Client: A proline sits in the loop near the N terminus of my target, the DUF5615 family PIN-like protein from a Chloroflexota bacterium, and my 66-residue minibinder gathers several side chains around it.

The target sequence is: MASAAPHLYIALYTDEDVYGVVAEQIRANGYDALSVFEAQKMGLEDYEQLEFAIAQERAILTHNMGDFERLHKQYQSERKQHFGIVVAPQWEIGVIIKRVLNMLDRVDAEQMKNQYHHLGEFK

The starting binder is: QPPVFTGEEQDSLKEVQRLARIIAADPNQPDLARELESIVDGLPVPAAYAAIELVREAREEQRRRQ

This is the structural model for those sequences.
Amino acid sequence: MASAAPHLYIALYTDEDVYGVVAEQIRANGYDALSVFEAQKMGLEDYEQLEFAIAQERAILTHNMGDFERLHKQYQSERKQHFGIVVAPQWEIGVIIKRVLNMLDRVDAEQMKNQYHHLGEFK
Amino acid sequence: QPPVFTGEEQDSLKEVQRLARIIAADPNQPDLARELESIVDGLPVPAAYAAIELVREAREEQRRRQ
Repeated sequence: MASAAPHLYIALYTDEDVYGVVAEQIRANGYDALSVFEAQKMGLEDYEQLEFAIAQERAILTHNMGDFERLHKQYQSERKQHFGIVVAPQWEIGVIIKRVLNMLDRVDAEQMKNQYHHLGEFK
Repeated sequence: QPPVFTGEEQDSLKEVQRLARIIAADPNQPDLARELESIVDGLPVPAAYAAIELVREAREEQRRRQ
């Protein structure tokens, strides 16, 4: 929030329940992604993972849909900001990667701010 | 384009629009996407926002053609 400079592409952070290869493959396609494993942030509570993603100015990708929907609503009610929350079922890794790439081509980082999306929206 | 942008900024905004239209018409071009992001990141904040609006416009134009 302190930075005034907008960014065109979403920078991602993948939660512990998302296989680390997802972030690796997103980077292989030229985008910015960081996994919890690479950040050495395993074992944090969900709100701590969201706060870390915020500190990194990253949207978080997670399979923990219920808890992150609750966090999103709490942040809205408290007028707290985040850089995006994206939830997905535990689909095959190839499906997850393809839909993330679709999202990255369709939604810019400014549009993602404070948003909650299901990855199924990006077929 | 807004009259407050320099000639160099205007040239950059034209290039953003050109690249954005190419990418919108044929997605999944990482090298072009990185070039586009690099141009946007090099712009002063007001011009960077204008550039992002041009990208959104290119995406919308492409959707209308389909």

Consultant: That is target P6, which faces binder helix 3, while helix 2 lies against target L8, Y9, N29 and G30. The structures are modelled, and every effect on binding is an estimate that no experiment has tested.

Client: Binder A48 rests against target P6. If you tried A48D, what outcome for binding would you anticipate?

Consultant: A large predicted decline. The mutant has no reliable placement on the target. Aspartate probably brings too much bulk and charge against the nonpolar proline ring.

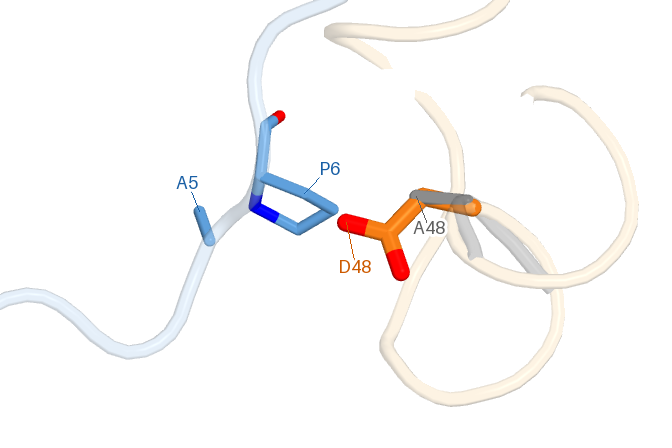
A48D overlaid on the earlier pose near target A5 and P6, with the old side chain gray, the new one orange and target residues blue. These views use one predicted model apiece and draw its polar contacts as dashes; the discussion ignores those that don't recur across predictions.

Client: Binder Y49 touches target P6 and E110. Is Y49Q predicted to strengthen or weaken binding?

Consultant: It is predicted to weaken it greatly. No dependable binding arrangement emerges, perhaps because glutamine lacks the flat aromatic face that packs well against proline.

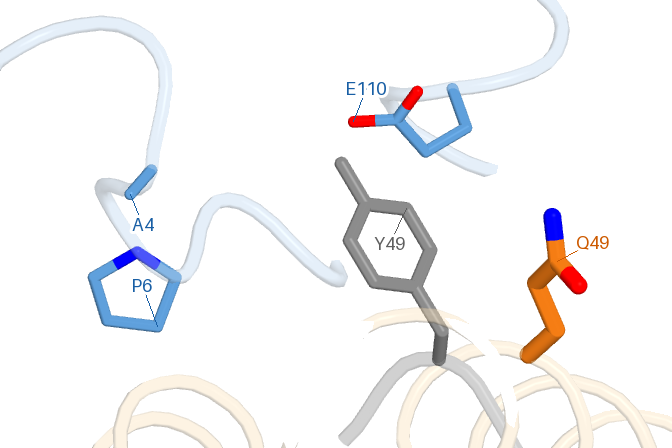
Y49Q with target A4, P6 and E110.

Client: Is Y49M, replacing that same tyrosine beside target P6 and E110, predicted to bind more strongly?

Consultant: No, it appears far weaker in the prediction. Its position on the target is uncertain, which suggests that a flexible hydrophobic chain cannot stand in for the ring.

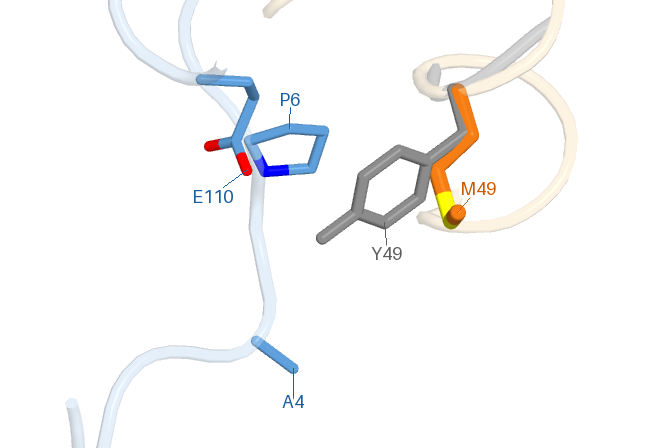
Y49M overlaid on the earlier pose, with target A4, P6 and E110.

Client: What would you anticipate from A48M, at the alanine on target P6?

Consultant: A steep decline in predicted binding. The binder sits differently, with M48 against target D17 and Y19. I infer that methionine does not fit the original space beside P6.

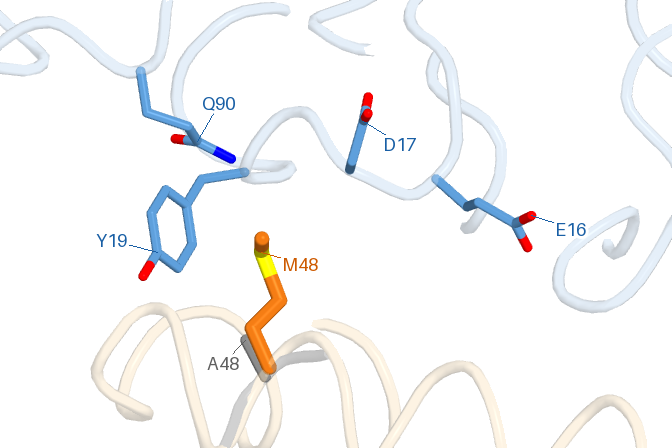
A48M with the old binder overlaid on the new pose, near target E16, D17, Y19 and Q90.

Client: Binder R56, on helix 3, forms a salt bridge with target D108 and leans on Q111. Does R56A strengthen or weaken predicted binding?

Consultant: It weakens it sharply. Alanine only grazes target Q111, and losing the charge pair is the likely cost.

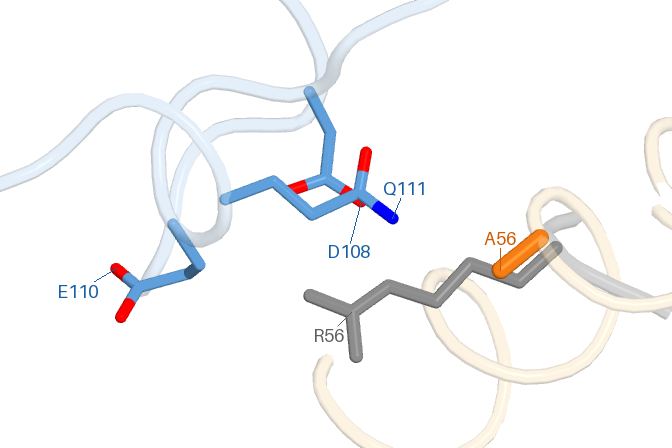
R56A with target D108, E110 and Q111.

Client: Binder L36, on helix 2, meets target L8. Is L36V predicted to bind more strongly?

Consultant: No, it is expected to bind much more weakly. Valine still touches L8, so the contacts alone do not explain this. Its shorter, beta-branched shape may suit the packing or the helix less well.

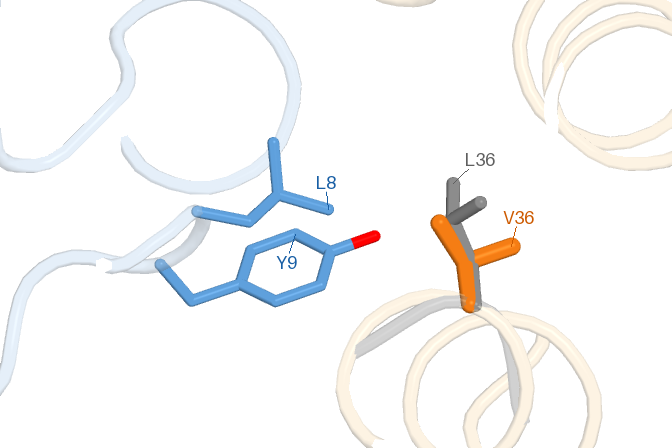
L36V with target L8 and Y9.

Client: If you tried A48Q, changing the alanine next to target P6, what would you expect?

Consultant: A large drop in predicted binding, with no trustworthy docking position. Glutamine is neutral, so size again seems to be a problem even without charge.

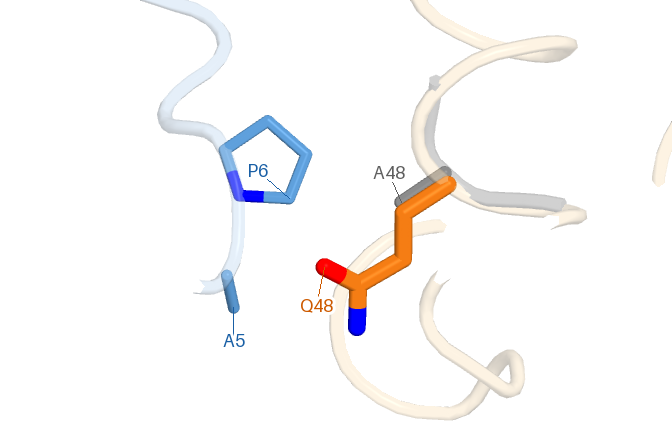
A48Q with target A5 and P6.

Client: Binder E37, on helix 2, lies against target Y9. Is E37I predicted to strengthen or weaken binding?

Consultant: To weaken it greatly. The modelled complex is too uncertain to show why. Possibly glutamate can lie along the ring with its charged tip in water, as a stubby isoleucine cannot.

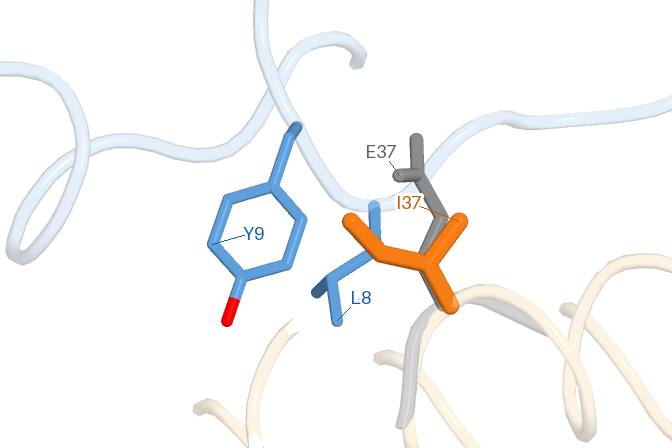
E37I overlaid on the earlier pose, with target L8 and Y9.

Client: Binder loop residue N28 just brushes target N29 and D105. Is N28R predicted to bind more strongly?

Consultant: No, it appears comparable. Arginine reaches target L101 and hydrogen bonds to N102, but the cost of ordering a long side chain may cancel the gain. The starting sequence remains the working design.

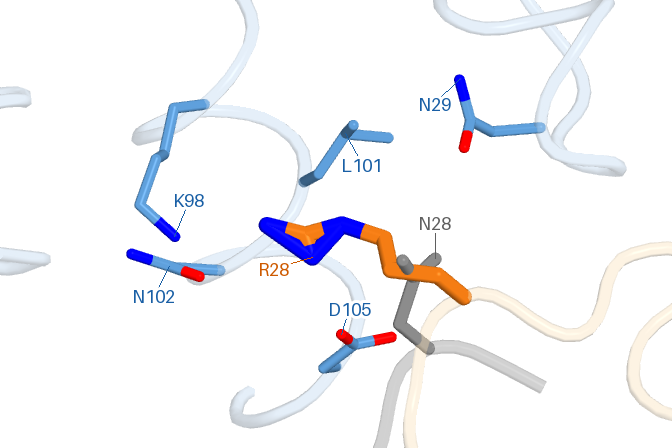
N28R with target N29, K98, L101, N102 and D105.

Client: What would you anticipate from R56K, at the arginine that pairs with target D108 and touches Q111?

Consultant: A large predicted decline, and the binder finds no convincing seat. Lysine keeps the positive charge, so arginine's reach and forked hydrogen-bonding tip probably matter too.

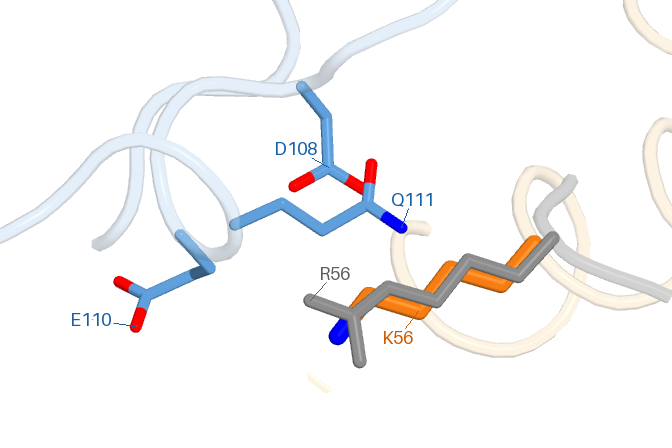
R56K with target D108, E110 and Q111.

Client: Is A48E, at the alanine facing target P6, predicted to strengthen or weaken binding?

Consultant: To weaken it severely, leaving the binding geometry unresolved. Charged, polar and hydrophobic replacements all fare badly here, which points to a shortage of room.

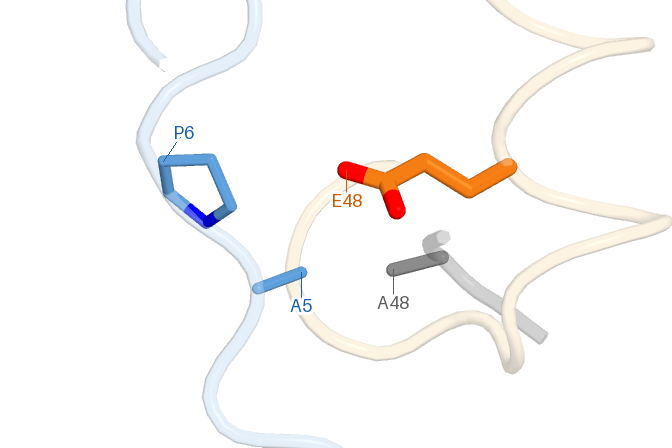
A48E with target A5 and P6.

Client: Binder P27, in the loop, makes only glancing contact with target D105. Is P27T predicted to bind more strongly?

Consultant: No, it appears far weaker in the prediction. It has no reliable placement, and so faint a contact hardly explains that. Threonine may loosen the loop without offering anything in return.

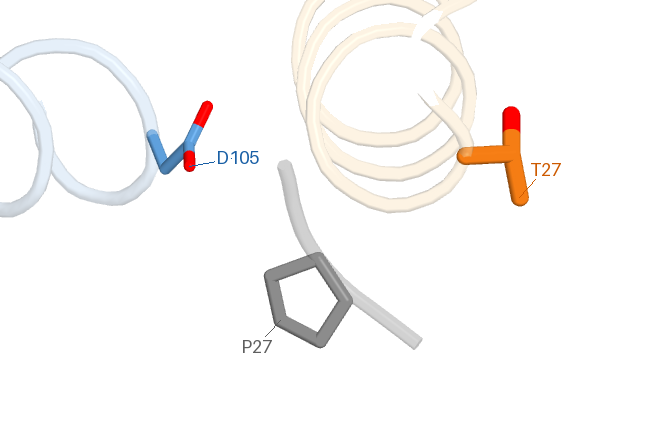
P27T overlaid on the earlier pose, with target D105.

Client: What would you expect from Y49H, at the tyrosine spanning target P6 and E110?

Consultant: A large fall in predicted binding. Histidine keeps P6 but loses E110, and binder R59 no longer rests on target R106. The smaller ring seems unable to cover what tyrosine does.

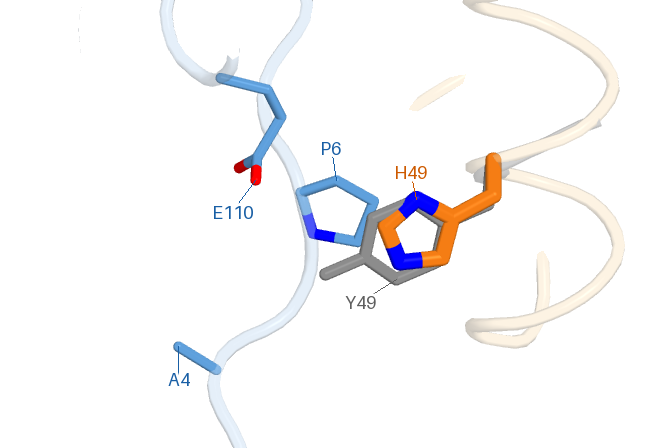
Y49H with target A4, P6 and E110.

Client: Binder I52, on helix 3, contacts target P6 and L8. Is I52L predicted to strengthen or weaken binding?

Consultant: To weaken it. Leucine keeps both partners and adds target D108 and E110, while binder N28 gains a backbone hydrogen bond to target D105. Those gains do not explain the decline, though isoleucine's shape may simply fit better.

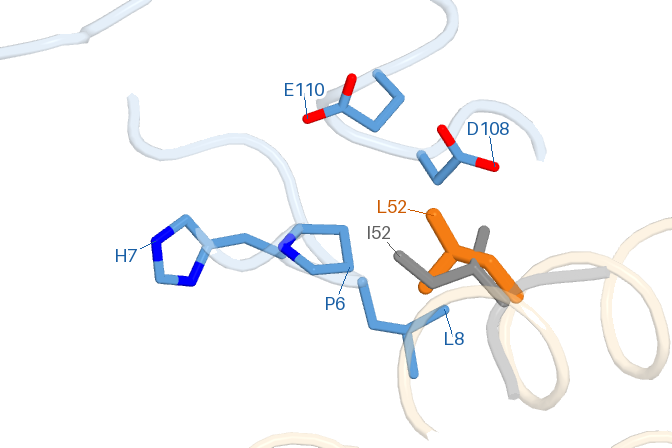
I52L with target P6, H7, L8, D108 and E110.

Client: Binder A33, on helix 2, touches target Y9. Is A33R predicted to bind more strongly?

Consultant: Yes, it appears to. Arginine lies against target Y9 and Y31, and hydrogen bonds to Y31 and the backbone of N29. Binder P27 also settles against target D105, while binder P30 loses target N29. Arginine probably suits this patch because its stem covers the aromatic rings and its tip reaches polar partners. A33R joins the working design.

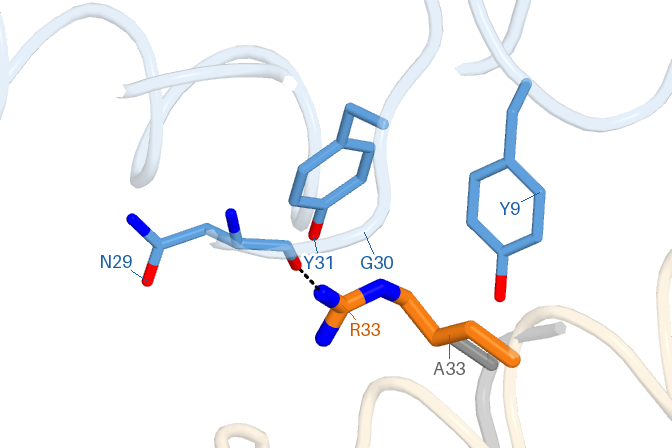
A33R with target Y9, N29, G30 and Y31.

Client: In that design, neighbouring binder R34 only skims target G30. What would you anticipate from adding R34L?

Consultant: Essentially no change in predicted binding. Leucine makes no lasting contact with the target, and the arginine probably contributes little in this design. The substitution is not kept.

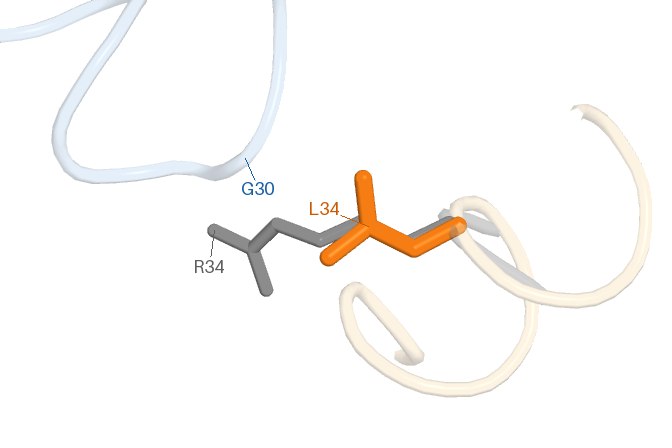
R34L with target G30.

Client: Is L36M, at the leucine against target L8, predicted to strengthen or weaken binding?

Consultant: To weaken it relative to the working design. Methionine touches both target L8 and Y9, so lost contact is not the explanation. Together with valine, it suggests a preference for leucine's particular shape.

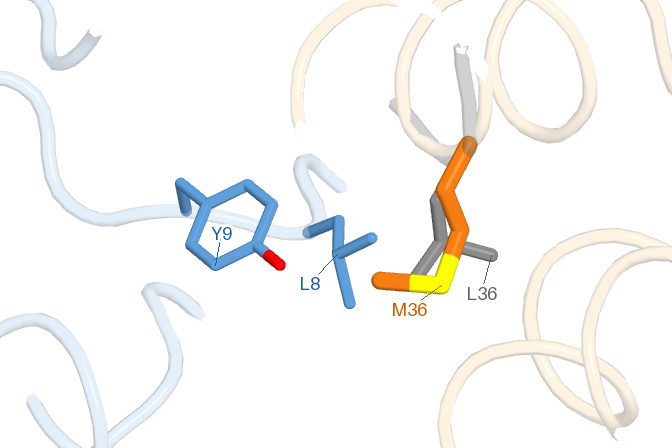
L36M with target L8 and Y9.

Client: Binder P27 now rests against target D105. Is the mutant adding P27K predicted to bind more strongly?

Consultant: Yes, predicted binding improves. Lysine keeps that contact and forms a salt bridge with D105. Binder P30 regains target N29, and binder R34 meets target G30 and hydrogen bonds to the backbone of target R27. The charge pair, which threonine cannot make, is the likely reason. P27K is carried forward.

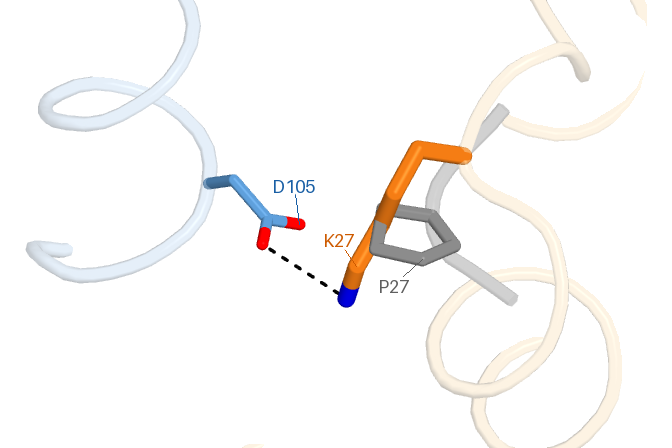
P27K with target D105.

Client: Which design comes out best overall?

Consultant: The one carrying A33R and P27K. It is predicted to bind far better than the start, with a confidently modelled interface.

Its sequence is: QPPVFTGEEQDSLKEVQRLARIIAADKNQPDLRRELESIVDGLPVPAAYAAIELVREAREEQRRRQ

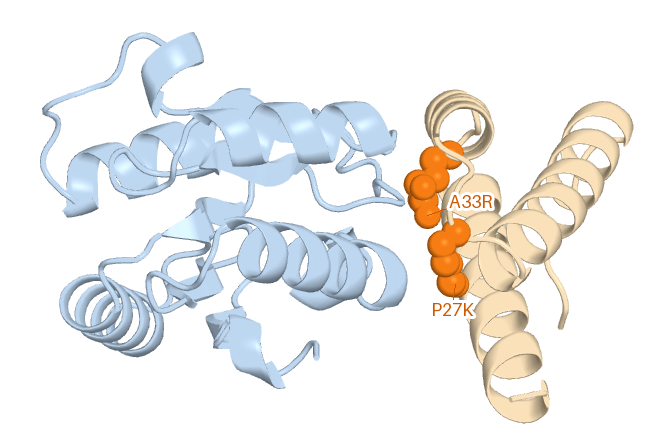
The final complex, with the target pale blue, the binder pale orange and the side chains from A33R and P27K as orange spheres.

Client: So what does this target want from a binder?

Consultant: The predictions favor a closely fitted core around target P6 and L8. In the binder, that means a small alanine at 48, tyrosine at 49, isoleucine at 52 and leucine at 36. Binder V40, V45 and V55 also line this patch, though no mutant probes them.

Around the core, they favor arginine at 56 for target D108, glutamate at 37 against target Y9, arginine at 33 for target Y9, Y31 and the N29 backbone, and lysine at 27 for target D105. Binder positions 28 and 34 each tolerate one substitution without gain, although R34 makes further contacts in the final design.

They argue against enlarging binder A48, replacing Y49 with a smaller ring or a flexible chain, and putting isoleucine at 37 or threonine at 27. Even conservative swaps at 36, 52 and 56 lower predicted binding, so a similar side chain, or one that touches more of the target, is no assurance of a better fit.